# Fitting a nanobody to bacterial inosine-5'-monophosphate dehydrogenase

How does a binder grip a surface where greasy side chains lie among charges and exposed backbone? This site on bacterial inosine-5'-monophosphate dehydrogenase poses that problem: covering hydrocarbon pays, but burying a polar group without a partner costs.

Target sequence: MKQRVPVSQIMSKELITLNPKQSLYEAEKLFKKNNIRHIPVVENLKLLGMLSYSDLLKISYADVDDSDEAEDTSVSTVMYDMFSIPQIMTKAPLTVNTETTIKEVVEILAQQSFHSIPVVDHDEIKGIVTTTDILNYLLEQY

Starting nanobody: DVQLQASGGGSVQAGGSLRLSCVASQNISDFFFMGWYRQVPGSQRERVALILNDNPAYAGSVEGRFTISRDNAKNSIYLQMNNLKPEDSAVYYCRAFVSGPYWGQGTQVTVSS

The two are predicted to dock like this:
């Protein structure tokens, strides 16, 4: 019988995270530097939420007038001074635990438009599992 | 399409108060943000106040004097404007962002010295 493999065997344990006291400017730098779309917001190993790059893009529209004079290349970050990470993050992101199987994670990813899922035990973040982690696992099986 | 209907403008003496209302045509609990902007003729619209879910933010020129609030049951946001100054005179516009931005019609606020 096949052994069911827990996600903890393939998840990324070296996390890129944000602290809730960090600025949205620091968040944008992490998104761009690492070419990622979602970052867990963590304090003392506790997952507080998930910040997406699309959330930053959406709030930038609050500063941009949609007048006929709109500049086509400029994105204003003035709004980053007005909000904090906890105010804009998703506070109840979907998570799995370290005993969740790779099959169960694949089923979640296949049904949703997600590309990564935080792995949490006892309210503490343990890692993140990505579609890339899944693909690397499958390659190792051959 | 989202329709936004702003109201509550008028004329008031300096130091006075007004309350603006904006009613949306659909459930605002799904909106990413709503807010108030204002425009003086010959100038660009400027941001006055925003509410993202339940988190308000204000322009520095109005902080402490204006309060934005939302009432999901009435599909409305409000702007309570206290201690009004002549420089607050403008057309005030309601704005919402859902999957894209939407504007309401403006309501005139005139503050006399």
């Amino acid at each position: 019988m096949k052994q069911r493999v827990p996600v903890s065997q393939i998840m990324s344990k070296e996390l890129i995270t944000l602290n809730p006291k960090q600025s949205l400017y620091e968040a944008e730098k992490l998104f761009k530097k690492n070419n990622i779309r979602h970052i867990p917001v963590v304090e003392n190993l506790k997952l507080l939420g998930m910040l997406s790059y699309s959330d930053l893009l959406k709030i930038s529209y609050a500063d941009v007038d949609d007048s006929d004079e709109a500049e086509d290349t400029s994105v204003s970050t003035v709004m980053y001074d007005m909000f904090s990470i906890p105010q804009i993050m998703t506070k109840a992101p979907l998570t799995v635990n370290t005993e969740t199987t790779i099959k169960e994670v694949v089923e979640i990813l296949a049904q949703q438009s997600f590309h990564s899922i935080p792995v949490v035990d006892h309210d503490e973040i343990k890692g993140i599992v990505t579609t890339t982690d899944i693909l690397n696992y499958l390659l190792e099986q051959y | 399409d989202v329709q936004l209907q702003a109201s509550g403008g008028g004329s008031v003496q300096a130091g006075g108060s007004l309350r603006l209302s904006c009613v949306a045509s659909q459930n605002i609990s799904d909106f990413f943000f709503m807010g108030w902007y204002r425009q003086v003729p010959g100038s660009q619209r400027e941001r006055v106040a925003l509410i993202l879910n339940d988190n308000p933010a204000y322009a520095g020129s109005v902080e402490g004097r204006f309060t934005i609030s939302r009432d999901n049951a009435k599909n409305s946001i409000y702007l309570q404007m206290n201690n009004l100054k002549p420089e607050d005179s403008a057309v005030y516009y309601c704005r919402a962002f859902v999957s894209g931005p939407y504007w309401g019609q403006g309501t005139q606020v005139t503050v006399s010295s």

All structures and binding outcomes here come from computation rather than experiment. Numbering runs sequentially along each chain, following no antibody scheme. Each trial alters the parent sequence, meaning the best design so far.

## Trial 1: F33D/R95Y

Problem: Determine whether F33D/R95Y retains, exceeds, or falls short of the starting design's predicted binding.

Solution: It falls far short. In the parent, F33 in CDR1 rests against target Y61 and A62, while R95 in CDR3 hydrogen-bonds to the Y61 backbone. The variant has no reliable placement, so losing either interaction is only a possible cause.

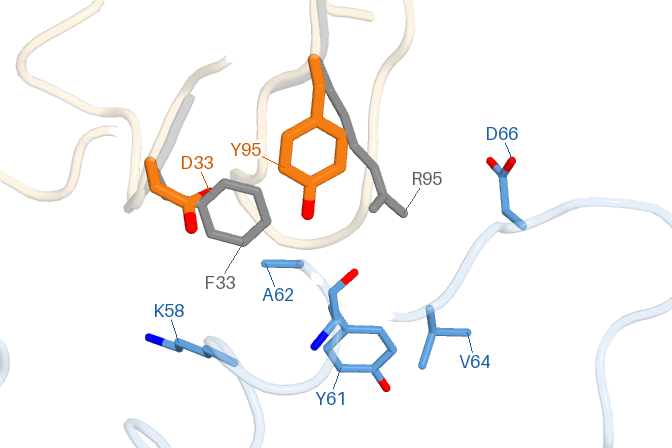
F33D/R95Y laid onto the parent's pose near target Y61, A62 and D66, with old side chains gray, new ones orange and target residues blue. Here and below, any dashes link polar atoms that lie close in one sampled model; only those that persist from model to model count as bonds in the text.

## Trial 2: N55Q/R95V

Problem: Is N55Q/R95V worth pursuing for binding?

Solution: No, it is predicted to bind much worse. Binder N55 in CDR2 normally hydrogen-bonds to the backbone of target Q87. Glutamine lengthens that side chain, and valine cannot replace R95 as a donor. No dependable complex emerges to show which matters.

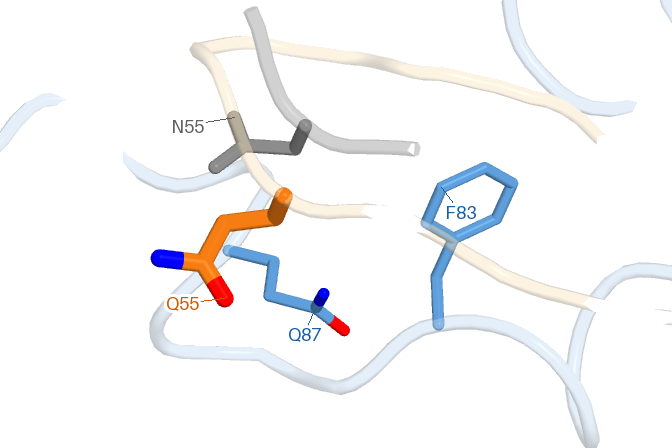
N55Q beside target F83 and Q87.

## Trial 3: N53R/A57W

Problem: In predicted binding, is N53R/A57W an improvement or a regression?

Solution: An improvement, and both CDR2 substitutions enter the parent sequence. N53 has no lasting contact, whereas arginine forms a salt bridge with target D55, lies against I88 and hydrogen-bonds to its backbone. Tryptophan covers target M82 and F83, as alanine does. Arginine's reach and charge offer a plausible explanation, though neither substitution is tested alone.

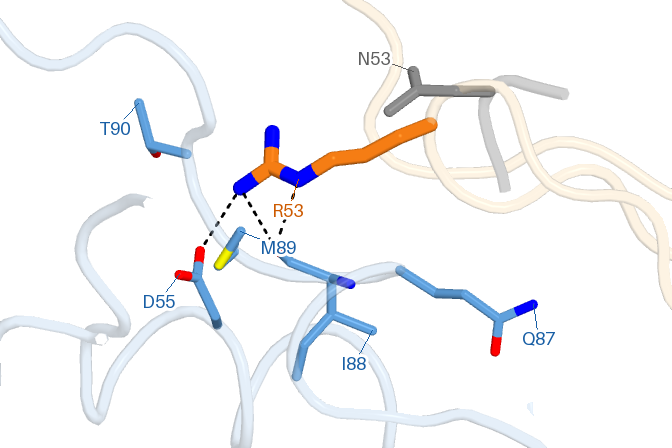
N53R among target D55, I88, M89 and T90.

## Trial 4: F33V/R53F

Problem: Does F33V/R53F retain, exceed, or fall short of the parent's predicted binding?

Solution: It falls short. Phenylalanine at 53 merely grazes target Q87, giving up the D55 salt bridge and I88 hydrogen bond. Valine at 33 keeps target A62 but exchanges Y61 for M79. Lost charge pairing and lost aromatic contact may both contribute.

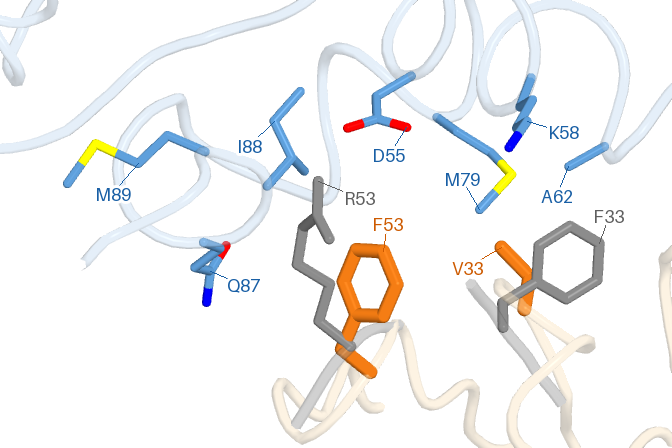
F33V/R53F with target D55, A62, M79 and Q87.

## Trial 5: N55A/F97Y

Problem: Is N55A/F97Y worth pursuing?

Solution: Not for binding, which is predicted to be about the same, so the parent stays. Alanine still touches target Q87 without the backbone hydrogen bond, suggesting that bond is dispensable. In CDR3, tyrosine preserves phenylalanine's ring and its contacts with target K58 and Y61.

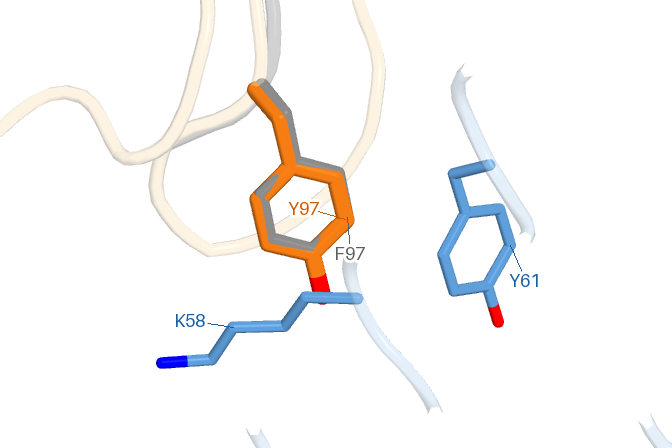
F97Y beside target K58 and Y61.

## Trial 6: F33I/L52W

Problem: Is F33I/L52W an improvement or a regression in modelled binding?

Solution: Neither; it performs on par and is not kept. In CDR2, L52 contacts target I59, F83 and I88, and tryptophan adds D55 and K58. Isoleucine at 33 leaves target Y61 and A62 for I59. The binder shifts, and its framework Y37 loses a hydrogen bond to the A62 backbone. Gains and losses may cancel.

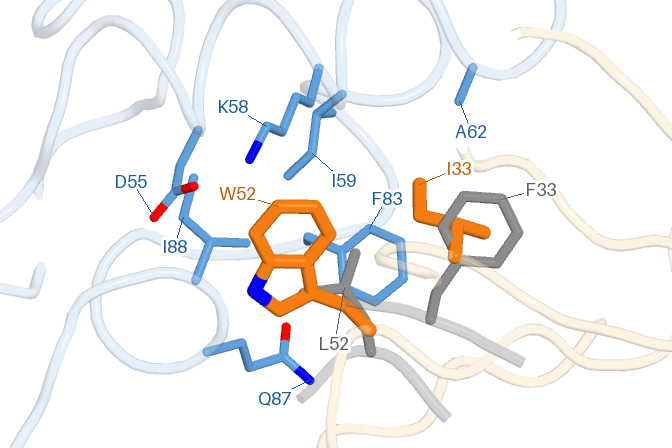
F33I/L52W with target D55, K58, I59, A62 and F83.

## Trial 7: F32R/F33V

Problem: Determine whether F32R/F33V matches, exceeds, or falls short of the parent's computed binding.

Solution: It falls short. F32 in CDR1 lies against target K58 and I59, but arginine keeps only K58, a like charge. Valine at 33 trades target Y61 and A62 for M79. The binder moves, and its framework R47 loses a salt bridge to target D63. The rings may help set the binder's orientation.

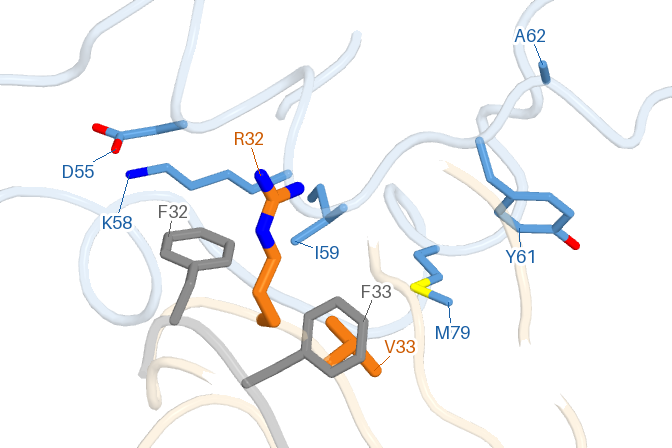
F32R/F33V near target K58, I59, Y61 and M79.

## Trial 8: W57S/F97Y

Problem: Does W57S/F97Y merit pursuing?

Solution: Not for binding; the prediction is essentially unchanged, and the parent stands. Serine keeps target F83 but releases M82, while tyrosine again meets target K58 and Y61. Binder Y37 and L50 gain contact with target A62. Tryptophan's bulk at 57 therefore seems unnecessary.

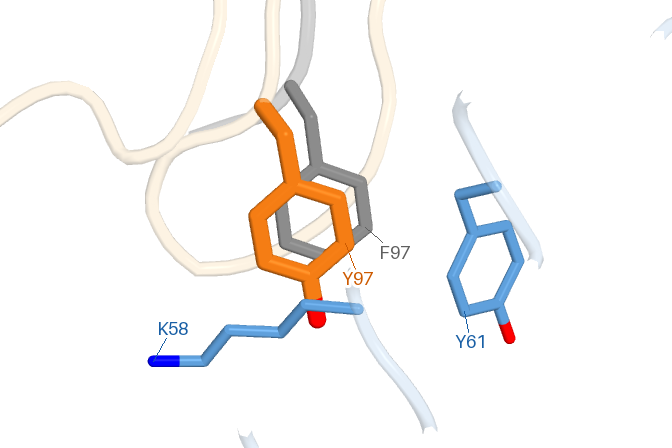
F97Y with target K58 and Y61.

## Trial 9: F32Y/L52T

Problem: Is F32Y/L52T expected to be an improvement or a regression in binding?

Solution: A large regression, with no trustworthy bound arrangement. Each substitution brings a hydroxyl toward hydrocarbon, since the parent's F32 touches target I59 and its L52 touches I59, F83 and I88. Burying those hydroxyls may be costly, but the blame cannot be divided.

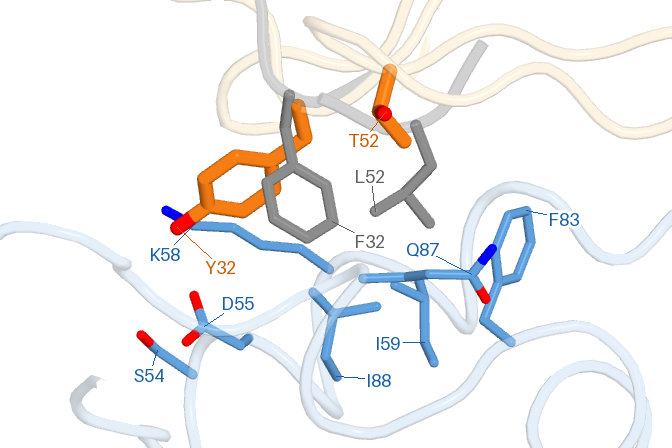
F32Y/L52T laid onto the parent's pose near target K58, I59, F83 and I88.

## Trial 10: F32L/F97H

Problem: Does F32L/F97H retain, exceed, or fall short of the parent's modelled binding?

Solution: It falls far short. Leucine holds target K58 but loses I59, and histidine leaves target K58 and Y61 for A62. Binder F33 also loses Y61. Smaller or more polar side chains apparently cover this helix less well.

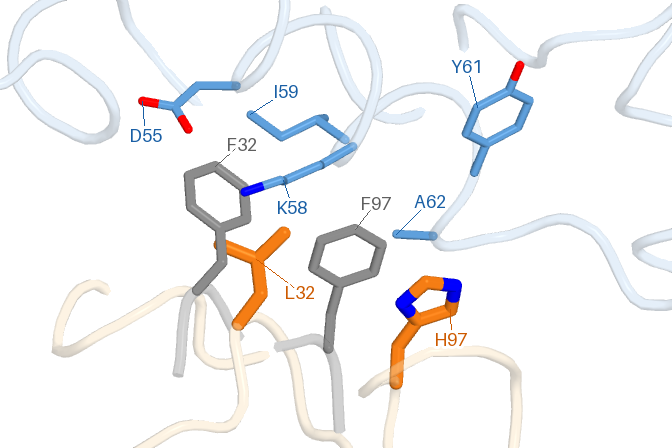
F32L/F97H beside target K58, I59, Y61 and A62.

## Trial 11: N55F/W57E

Problem: Is N55F/W57E worth taking further?

Solution: Not for binding, which is computed to be about level, so it is set aside. Phenylalanine leans on target Q87 without asparagine's hydrogen bond. Glutamate retains tryptophan's contacts with target M82 and F83, perhaps through its methylene groups. Both positions appear to accept varied chemistry.

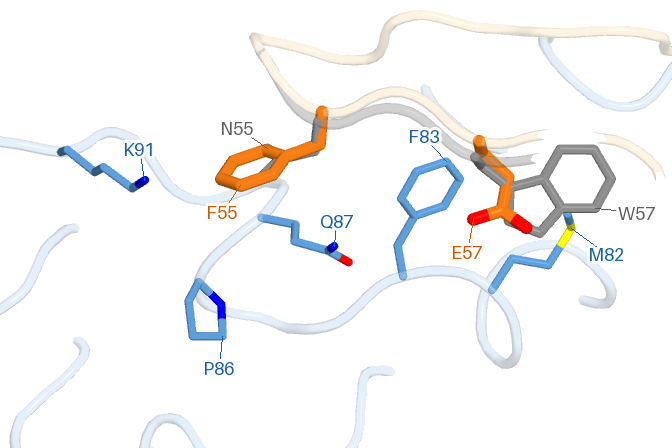
N55F/W57E near target M82, F83 and Q87.

## Trial 12: F32L/L50D

Problem: For predicted binding, is F32L/L50D an improvement or a regression?

Solution: A severe regression, and the variant cannot be placed with confidence. L50 in CDR2 ordinarily sits against target F83, where aspartate would press a charge against a nonpolar ring. Removing the binder's F32 ring from target K58 and I59 may also hurt.

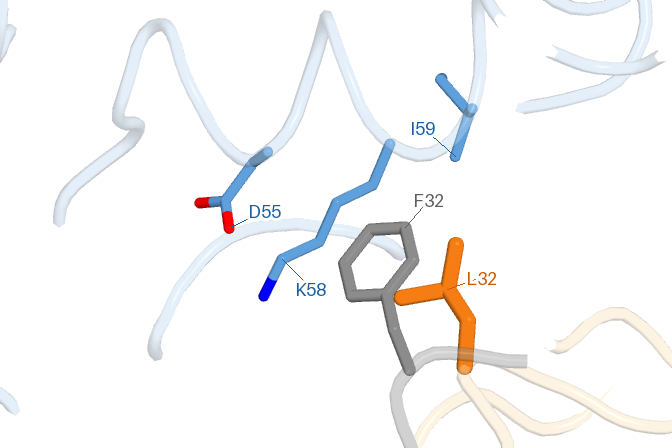
F32L with target D55, K58 and I59.

## Trial 13: F32L/F97L

Problem: Determine whether F32L/F97L retains, exceeds, or falls short of the parent's expected binding.

Solution: It falls short. Both leucines reach target K58, but L32 exchanges target I59 for D55, and L97 loses target Y61. This variant differs from trial 10 only at 97 and suffers less, so in this background leucine is favored over histidine, perhaps for its hydrophobicity.

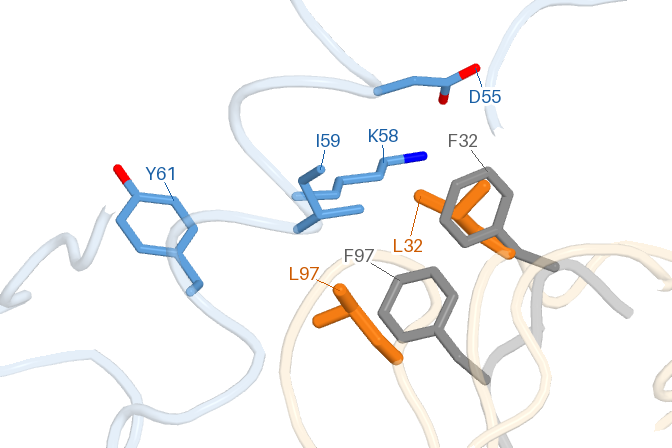
F32L/F97L near target D55, K58, I59 and Y61.

## Trial 14: F32L/N55D

Problem: Is F32L/N55D worth pursuing for binding?

Solution: No, predicted binding is far weaker, and no convincing complex forms. Leucine again removes the ring facing target K58 and I59. Aspartate, unlike asparagine, cannot donate a side-chain hydrogen bond to target Q87, and it adds a charge. Without a reliable structure, these explanations remain tentative.

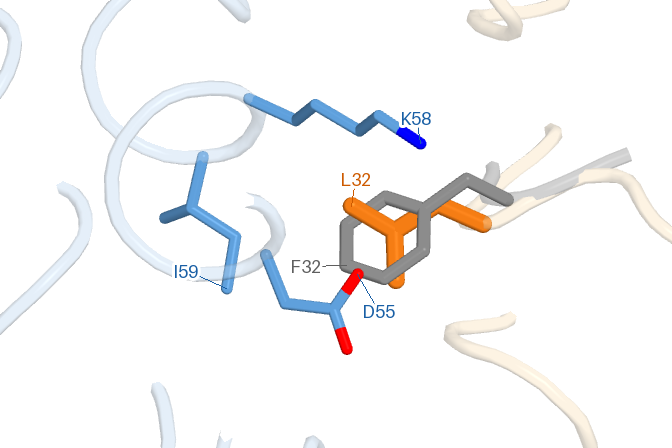
F32L beside target D55, K58 and I59.

## Trial 15: F33R/N55H

Problem: In computed binding, is F33R/N55H a step forward or back?

Solution: A long step back. Arginine hydrogen-bonds to the backbone of target I59 and Y61, but its packing moves from Y61 and A62 to I59 and M79. Histidine touches target Q87 without a hydrogen bond. Binder Y37 loses its A62 bond, and binder R47 leaves target M79 and M82. The new bonds seemingly fail to repay this disruption.

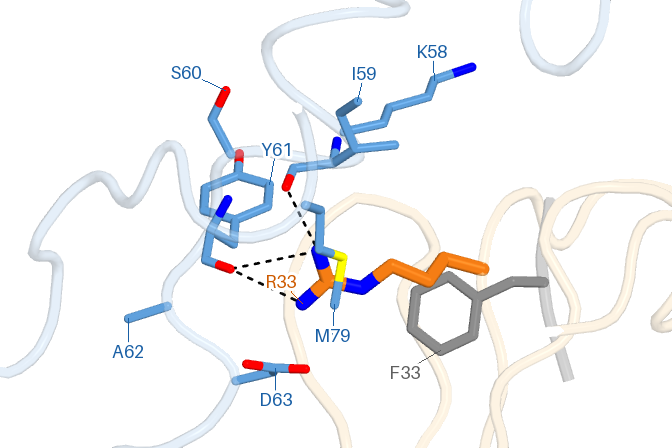
F33R among target I59, Y61, A62 and M79.

## Trial 16: L52V/N55A

Problem: Does L52V/N55A retain, exceed, or fall short of the parent's predicted binding?

Solution: It exceeds it, and both substitutions are carried forward. Valine keeps target I59 and F83 but releases I88, while alanine touches Q87 without a hydrogen bond. Binder R53 gains contact with target M89, so smaller neighbors may let it settle closer. Neither substitution is isolated.

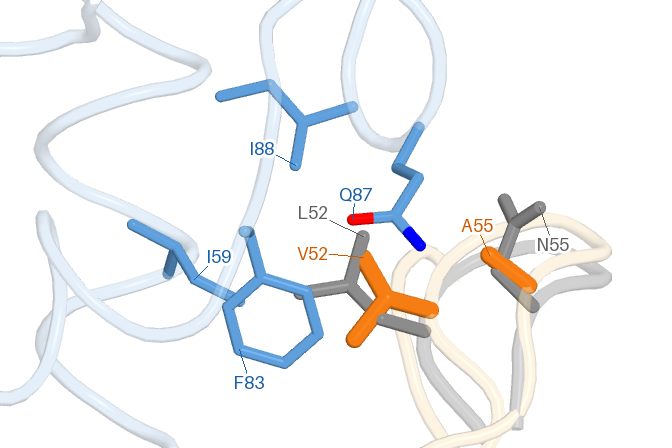
L52V/N55A with target I59, F83, Q87 and I88.

## Trial 17: P56I/V98A

Problem: Is P56I/V98A worth pursuing for binding?

Solution: Yes, it is predicted to bind better and becomes the parent sequence. Neither position 56 in CDR2 nor 98 in CDR3 touches the target consistently, before or after, so the contacts do not explain the gain.

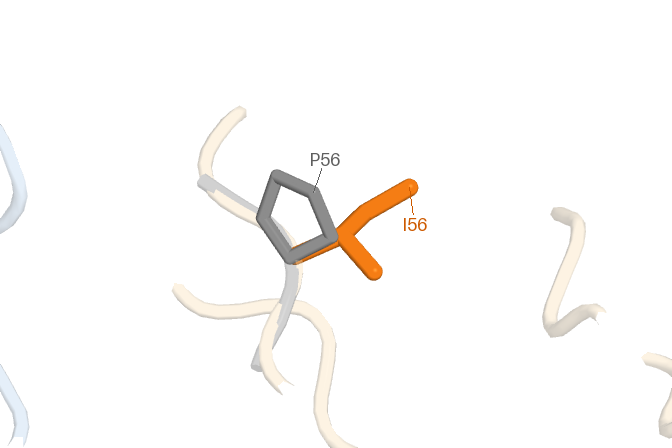
P56I, with no target residue near enough to draw.

## What this target wants

The best design combines L52V/N53R/N55A/P56I/A57W/V98A. It is predicted to bind far better than the start, with a confidently modelled interface.

Final sequence: DVQLQASGGGSVQAGGSLRLSCVASQNISDFFFMGWYRQVPGSQRERVALIVRDAIWYAGSVEGRFTISRDNAKNSIYLQMNNLKPEDSAVYYCRAFASGPYWGQGTQVTVSS

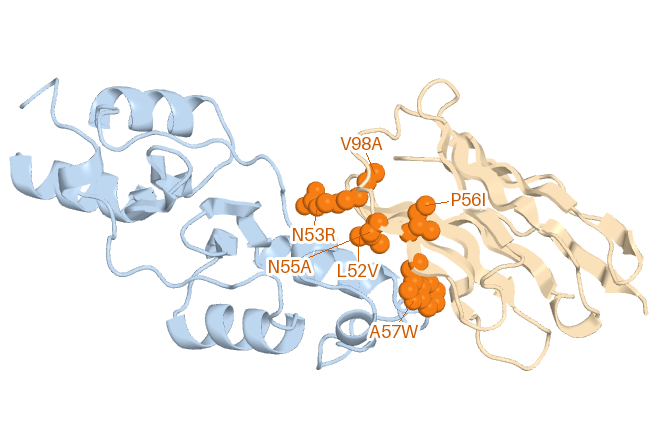
The whole final complex, with the target pale blue, the binder pale orange and side chains that differ from the start as orange spheres.

The predictions favor aromatic rings at binder positions 32, 33 and 97, covering the target helix from D55 to A62. Every variant replacing F32 fares worse, although always with a second substitution. Position 97 accepts tyrosine, and replacing F33 breaks even only as isoleucine alongside L52W.

They also favor long, positive side chains facing the target's acids. In the final model, binder R53 pairs with target D55 and hydrogen-bonds to I88, M89 and T90. Binder R47 and R95 pair with target D63 and D66, while binder Y37 and R95 hold the target's backbone.

Against target F83, the predictions favor hydrophobic residues at binder positions 50 and 52, whereas 55 and 57 are more forgiving. They argue against charges at 32, 33 or 50, against shrinking the aromatic cover, and against giving up the interface arginines.